Engineer: The target is small ribosomal subunit protein uS4 from Agathobacter rectalis: MAVNKVPVLKRCRSLGLEPSYLGYDKKSRRNLTRANRKVSEYGLQLREKQKAKFIYGVLEKPFRNYYKKADQMKGLTGLNLMTILESRIDNVIFRLGFARTRKEARQIVDHKFVTVNGKVVNIPSYLVKAGDVIEIKESKKNTQRMKDIVEVAGGRIVPEWLDVDAEKLQGTVKDLPTREQIDVPVDEMLIVELYSK

The starting binder is a nanobody: QVQLQESGGGLEQPGGSLRLSCATSGVTSNIFLMGWYRQAPGKQRELVATFNVDGDTKYADFVEGRFTISRDNAKNTVYLQMNGLRPEDTAVYYCHAERLDGDFTDSSQYWGQGTQVTVSS

Predicted structure:
């Protein structure tokens, strides 16, 4: 995707979404007006899945596995799916303001910048639990990279289900999120409908 | 903008075969759904087969295993292999694509000009 040259923030604004979508999940109305007519119902469901996968940076195989897990859990499958996706450590690092994008958050996790309860976690798909303490490793806190990240992302609104101590570059998972606490513009019911066929 | 060009239509006998091709050109990034529709005279356009970006295929019930959709990623071309042709398969066959914008929040669809398939008894 050759998006580095495109002003993503302006195109994503048509959704009325948080800056987290404006920089990386750029929204644009294409100048291809002739092709901008209605889409199939299957296409709408499929689009919603592709949007969720794009936002969280999850490929089809793990995404389908998350759906299967969500479907087997008590409660609403769509909510369970969104909770699983939101609980990924790469997403949490992004939400805490310790990365400028979820893609960068994955790199930070891969590069062993992150501890959970004092132990290094280098798997971006690690699912956090209530009570987890997530911290940028002490040896990495004063790197130029982390200083640059904090300058750009440090003002990010942290969702209510997380606490952040910006000075320590530390976050705490209070509880796993409710749907209202997941600020992601995805209609998860369309995704459930797509997979339940 | 995406441009779709069908080829491979023609006249065939019942039980015969045709292979339809749909070449894509223009802005082809983020095409996430492609497939074939058909429209017989006096009837509504109906789905024949689709192939999505995740590797899933869907076929209309009337296909009954006779048609196979496939893709050549290197050529940006989608095929419909049509075997066991019947007179009721006579229609204009349209290539169809849906494309996501770069932030995946909106989409557009595109149609080819159509290729005639005629199966005469």
């Amino acid at each position: 995707m050759a998006v580095n040259k495109v002003p993503v923030l302006k195109r994503c604004r048509s959704l009325g979404l948080e800056p987290s979508y404006l920089g990386y999940d750029k929204k644009s109305r294409r100048n291809l007006t002739r092709a901008n007519r209605k889409v199939s119902e299957y296409g709408l469901q499929l689009r919603e899945k592709q949007k969720a996968k794009f936002i969280y940076g999850v490929l089809e195989k793990p995404f389908r596995n998350y759906y299967k897990k969500a479907d087997q859990m008590k409660g609403l499958t769509g909510l369970n799916l969104m909770t699983i996706l939101e609980s990924r450590i790469d997403n949490v690092i992004f939400r805490l303001g310790f990365a400028r994008t979820r893609k960068e958050a994955r790199q930070i996790v891969d590069h062993k910048f992150v501890t959970v309860n004092g132990k290094v976690v280098n798997i971006p798909s690690y699912l956090v639990k209530a009570g987890d303490v997530i911290e940028i490793k002490e040896s990495k806190k004063n790197t130029q990279r982390m200083k640059d990240i904090v300058e750009v992302a440090g003002g990010r609104i942290v969702p209510e289900w997380l606490d952040v101590d910006a000075e320590k570059l530390q976050g705490t998972v209070k509880d796993l999120p409710t749907r209202e606490q997941i600020d992601v513009p995805v209609d998860e019911m369309l995704i459930v409908e797509l997979y339940s066929k | 903008q995406v441009q779709l060009q069908e080829s491979g239509g023609g006249l065939e006998q019942p039980g015969g075969s045709l292979r339809l091709s749909c070449a894509t050109s223009g802005v082809t990034s983020n095409i996430f759904l492609m497939g074939w529709y058909r429209q017989a005279p006096g009837k509504q356009r109906e789905l024949v087969a689709t192939f999505n970006v995740d590797g899933d295929t869907k076929y209309a019930d009337f296909v009954e295993g006779r048609f196979t959709i496939s893709r050549d990623n290197a050529k940006n071309t989608v095929y419909l292999q049509m075997n066991g042709l019947r007179p009721e398969d006579t229609a204009v066959y349209y290539c169809h694509a849906e494309r996501l914008d770069g932030d995946f929040t909106d989409s557009s669809q595109y149609w080819g000009q159509g290729t005639q398939v005629t199966v005469s008894s």

Where does it sit?

Analyst: On a largely helical site, where target Tyr42 and Leu46 offer packing surface near the positively charged Arg47, Lys49, Lys53 and Arg64. Numbering is sequential along each chain. Every structure and effect on binding here is computed, not measured.

Engineer: Binder Phe32, in CDR1, rests against target Gly43, Leu46 and Arg47. I'm tempted to drop F32L. Would I miss a better binder?

Analyst: No, predicted binding declines sharply. No reliable pose emerges, so contacts can't explain why.

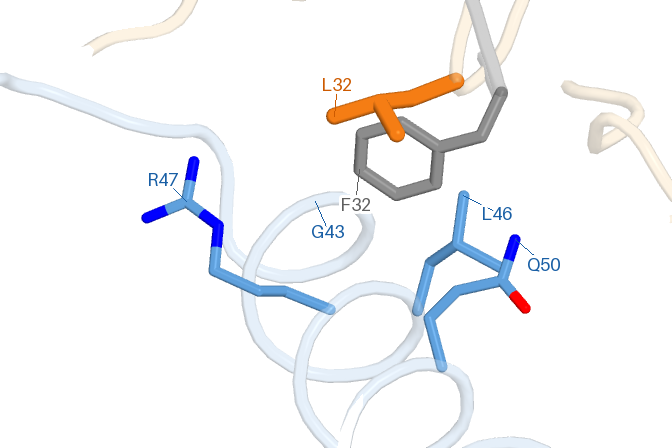
F32L beside target Gly43, Leu46 and Arg47, with the old side chain gray, the new orange and the target blue. Here and below, any dashes link polar atoms that lie close in one sampled model; the text goes by what most predictions agree on, which may be fewer bonds.

Engineer: Binder Leu33 touches target Tyr42 and Leu46, and CDR3's Glu98 touches target Val39. Would L33Y with E98Q strengthen the grip?

Analyst: No, the modelled grip is much weaker, with no dependable pose. Tyrosine may crowd the interface, but either mutation could be responsible.

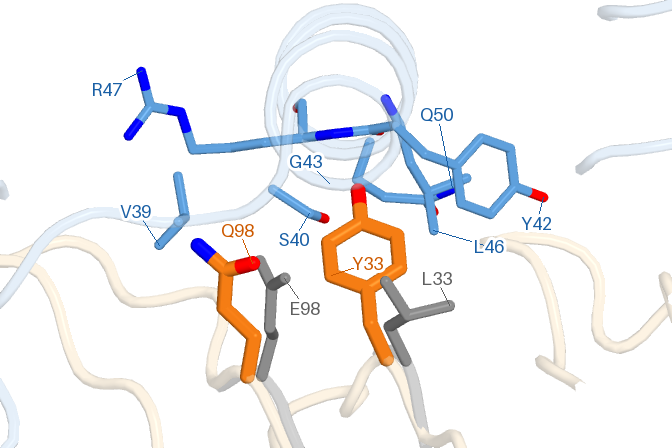
L33Y and E98Q overlaid near target Val39, Tyr42 and Leu46.

Engineer: CDR2's Asp54 forms salt bridges with target Lys49 and Lys53 and hydrogen-bonds to Gln50, close to the like-charged Glu60. Binder Tyr110 has no steady contact. Does D54T with Y110I reduce affinity?

Analyst: Yes, expected affinity falls steeply. The pose is uncertain, but losing the charge that pairs with both lysines is a plausible cause.

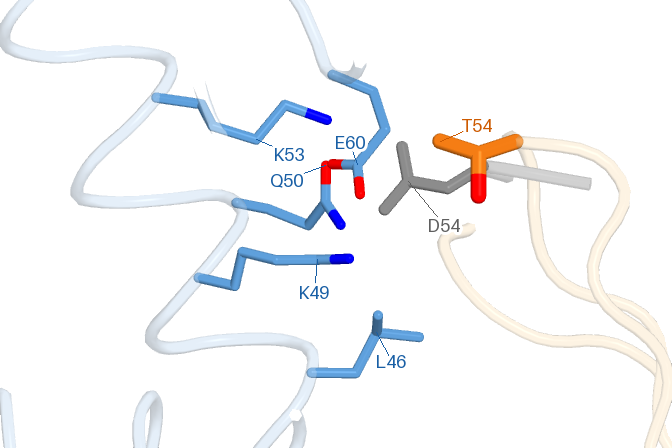
D54T overlaid near target Lys49, Gln50, Lys53 and Glu60.

Engineer: In CDR3, Phe104 lies against target Gln50, Lys51 and Phe54, while Thr105 grazes target Arg47 and Lys51. Does F104W with T105S weaken or strengthen the association?

Analyst: Weakens it greatly, by prediction. Tryptophan might be too bulky, though there is no trustworthy pose to check.

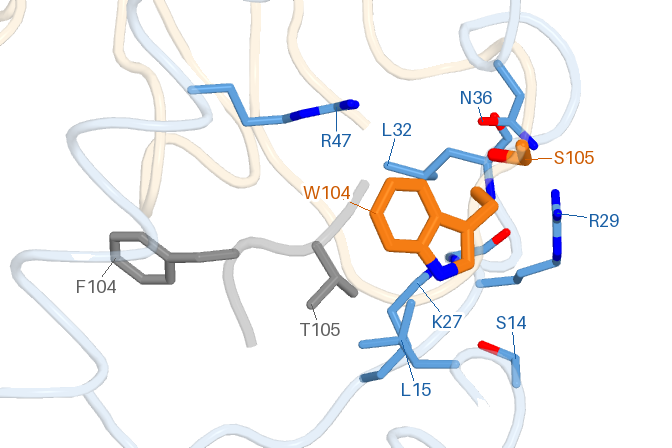
F104W and T105S overlaid near target Ser14, Leu15 and Arg47.

Engineer: CDR2's Lys58 leans on target Tyr42. Would skipping K58R mean missing a better binder?

Analyst: Yes, keep it; it is predicted to bind better and becomes the parent sequence. The pose shifts, with Arg58 still against Tyr42. Arginine's flat guanidinium group may suit that aromatic ring better.

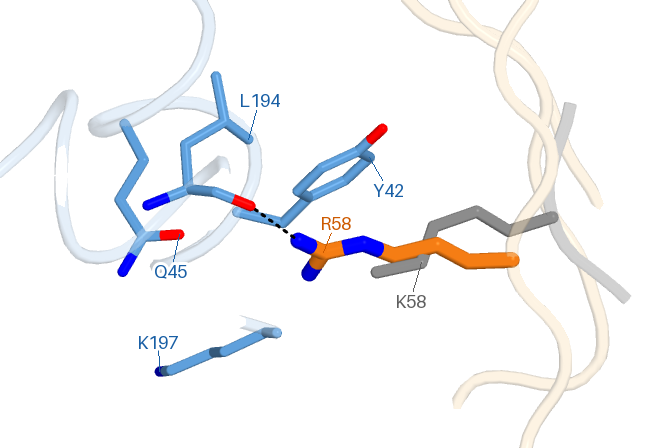
K58R beside target Tyr42, Gln45, Leu194 and Lys197.

Engineer: Binder Glu98 now hydrogen-bonds to target Ser40, and CDR3's Ser108 has no regular partner. Would E98N with S108R tighten the grip?

Analyst: No, the computed grip is far weaker, and the pose unresolved. Asparagine may not reach Ser40, and arginine adds positive charge near an already basic surface.

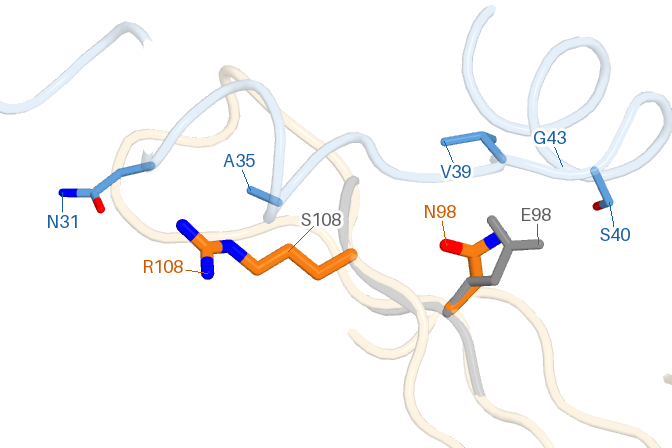
E98N and S108R overlaid near target Ala35, Val39 and Ser40.

Engineer: Binder Leu33 covers target Tyr42 and Leu46, and CDR3's Gln109 hydrogen-bonds to the backbone of target Lys38. Does L33S with Q109W reduce affinity?

Analyst: Yes, predicted affinity drops heavily, with no clear placement. Serine offers little hydrophobic surface and tryptophan lacks glutamine's amide, so either could cost a contact.

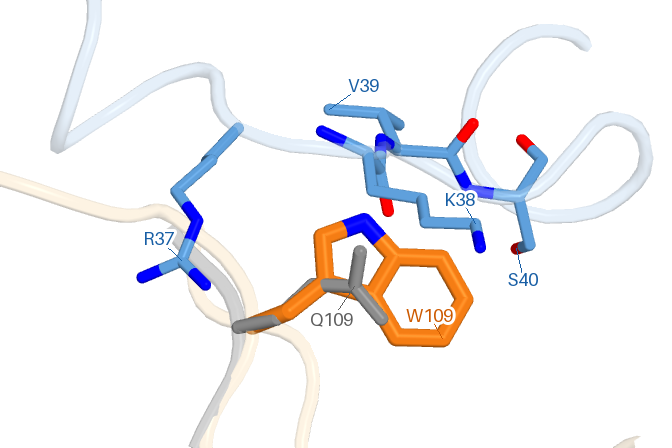
Q109W overlaid near target Arg37, Lys38 and Val39.

Engineer: With Arg58 in place, binder Phe32 touches target Leu46, Arg47 and Gln50. Does F32L weaken or strengthen this association?

Analyst: Weakens it markedly in the model, again without a reliable pose. In this background, leucine apparently can't stand in for the ring.

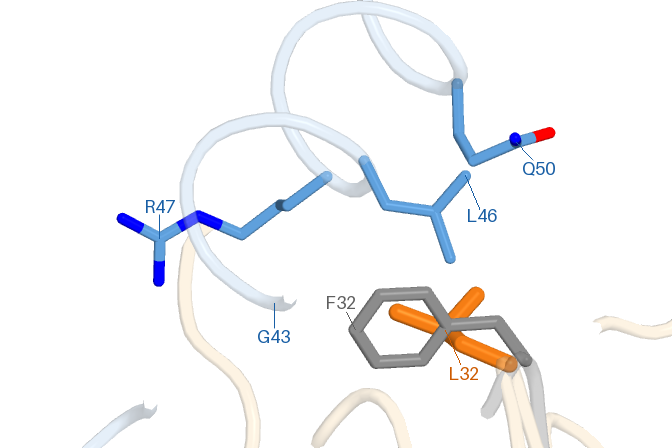
F32L overlaid near target Leu46, Arg47 and Gln50.

Engineer: CDR3's Asp106 brushes target Arg47, while binder Ser108 holds nothing steadily. Would I lose a better binder by dropping D106E with S108D?

Analyst: No, drop it; expected binding is far worse. The binder can't be placed with confidence, and those sparse original contacts don't explain the loss.

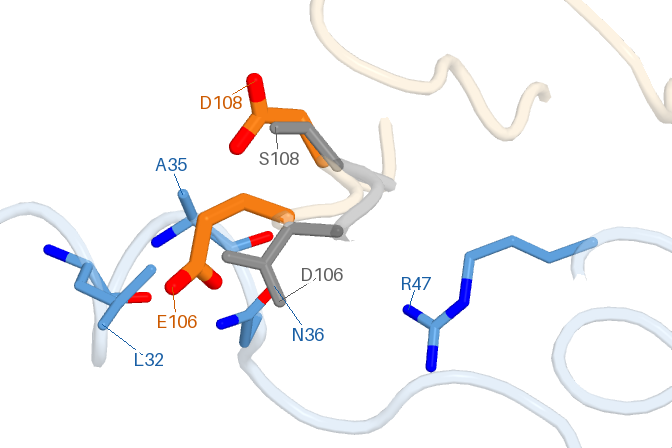
D106E and S108D overlaid near target Ala35, Asn36 and Arg47.

Engineer: Binder Asp54 pairs with target Lys49 and Lys53, and binder Arg58 meets target Tyr42. Would D54Y with R58D strengthen the grip?

Analyst: No, it loosens the predicted grip greatly and leaves no settled pose. Lost salt bridges, lost packing against Tyr42, or both could account for that.

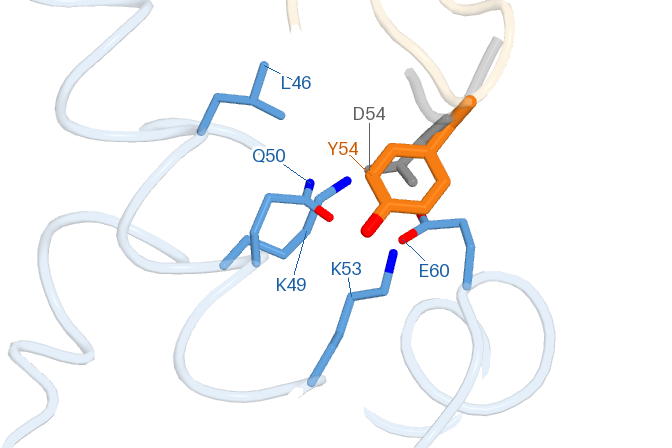
D54Y overlaid near target Lys49, Lys53 and Glu60.

Engineer: Binder Ser108 makes no lasting contact. Does S108D alone reduce affinity?

Analyst: Yes, computed affinity falls sharply even without D106E. There is no convincing pose to show why, but a basic target evidently doesn't welcome an acid at every position.

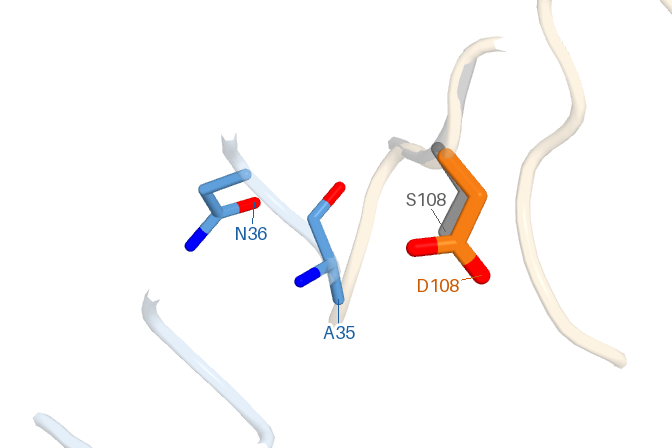
S108D overlaid near target Ala35 and Asn36.

Engineer: Binder Phe32 contacts target Leu46, Arg47 and Gln50. CDR2's Asn52 hydrogen-bonds to target Tyr42 and touches Leu46. Does F32L with N52D weaken or strengthen the association?

Analyst: Strengthens it, by prediction, and both mutations join the parent sequence. In a shifted pose, Leu32 meets target Gly43, Leu46 and Arg47. Asp52 keeps asparagine's contacts and adds packing against Tyr42, while binder Val53 reaches Leu46. F32L alone does badly on the same parent sequence, so N52D appears to make leucine workable, perhaps through that shift. N52D alone is untested.

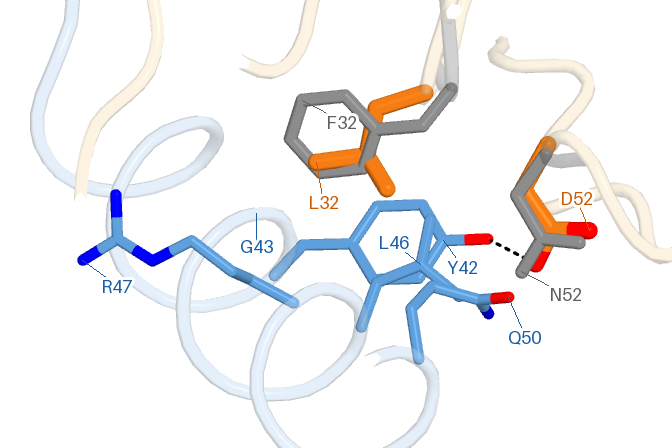
F32L and N52D near target Tyr42, Leu46 and Arg47, with the old binder superimposed.

Engineer: Binder Phe104 rests on target Gln50 and Phe54, and binder Ser108 still lacks a steady partner. Would leaving out F104D with S108V cost me a better binder?

Analyst: Yes, keep it; predicted binding is far better, making this the parent sequence. Asp104 has no stable contact, and Val108 only skims target Arg37, Lys38, Val39 and Arg47. But the pose moves: binder Glu98 gains a salt bridge to target Arg47 and a hydrogen bond to Ser40's backbone, and binder Arg99 gains a backbone hydrogen bond to Arg47. The benefit may come from reseating CDR3, though neither mutation can be credited alone.

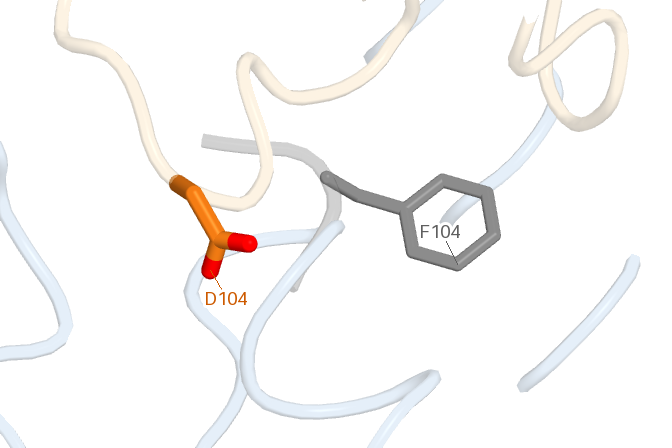
F104D with the old binder superimposed and no target residue close enough to draw.

Engineer: Binder Asp52 hydrogen-bonds to target Tyr42 and touches Leu46, while CDR3's Asp101 hydrogen-bonds to target Ser14. Would D52N with D101E strengthen the grip?

Analyst: No, the modelled grip is much weaker and the pose uncertain. That fits Leu32 needing Asp52, although the longer glutamate could also disrupt the Ser14 bond.

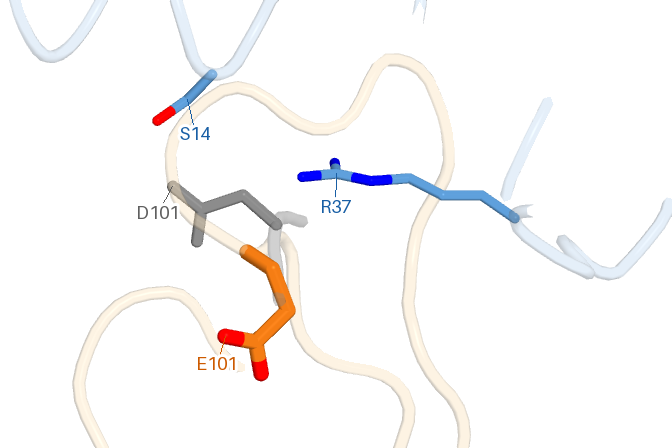
D101E overlaid near target Ser14 and Arg37.

Engineer: CDR1's Asn30 just reaches target Arg11, and binder Asp52 sits against target Tyr42 and Leu46. Does N30P with D52F reduce affinity?

Analyst: Yes, a large loss is predicted, with no credible pose. Phenylalanine can't keep the side-chain hydrogen bond to Tyr42, and proline may distort CDR1.

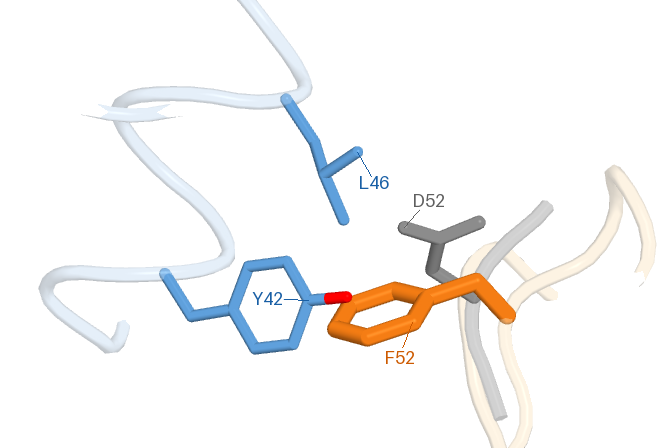
D52F overlaid near target Tyr42 and Leu46.

Engineer: Binder Leu32 lies against target Leu46 and Arg47. Does L32E weaken or strengthen the association?

Analyst: Weakens it greatly in the prediction. Glu32 forms a salt bridge with target Arg11, and binder Arg58 gains a hydrogen bond to target Gln45. However, binder Glu98 loses its bridge to target Arg47, binder Asp101 leaves target Ser14, and binder Asp56 nears the like-charged target Glu60. The new pairings probably can't repay those changes and the lost hydrophobic packing.

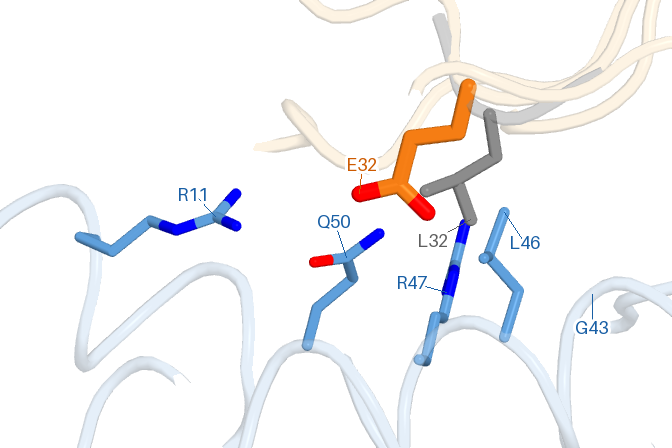
L32E beside target Arg11, Leu46 and Arg47.

Engineer: Which design is best overall?

Analyst: The one carrying F32L, N52D, K58R, F104D and S108V. It has a confidently modelled interface and far better predicted binding than the start: QVQLQESGGGLEQPGGSLRLSCATSGVTSNILLMGWYRQAPGKQRELVATFDVDGDTRYADFVEGRFTISRDNAKNTVYLQMNGLRPEDTAVYYCHAERLDGDDTDSVQYWGQGTQVTVSS

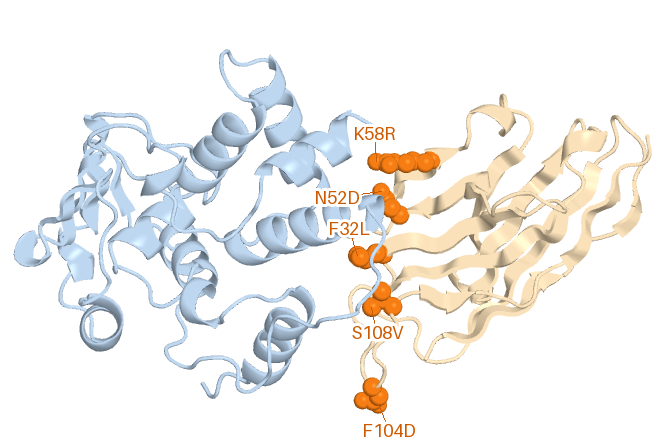
The whole final complex, target pale blue and binder pale orange, with side chains that differ from the start as orange spheres.

Engineer: What does this target want from a binder?

Analyst: The predictions favor hydrophobic packing surrounded by well-placed polar groups. Binder Leu32 and Leu33 cover target Leu46, with leucine at 32 succeeding only alongside Asp52. Binder Leu33, Thr50, Asp52 and Arg58 surround target Tyr42, and Arg58 also reaches target Lys197 and the backbone of Leu194.

Around that core, binder acids meet target bases: Asp54 with Lys49 and Lys53, Asp56 with Arg64, Glu98 with Arg47, and Asp106 with Arg34. Binder Arg99, Leu100, Asp101 and Gln109 add hydrogen bonds, and Asp104 with Val108 is favored despite little direct contact.

The predictions argue against glutamate at binder position 32 and aspartate at 108. Less certainly, because those mutations come in pairs, they also disfavor replacing Leu33, Asp52, Asp54 or Glu98.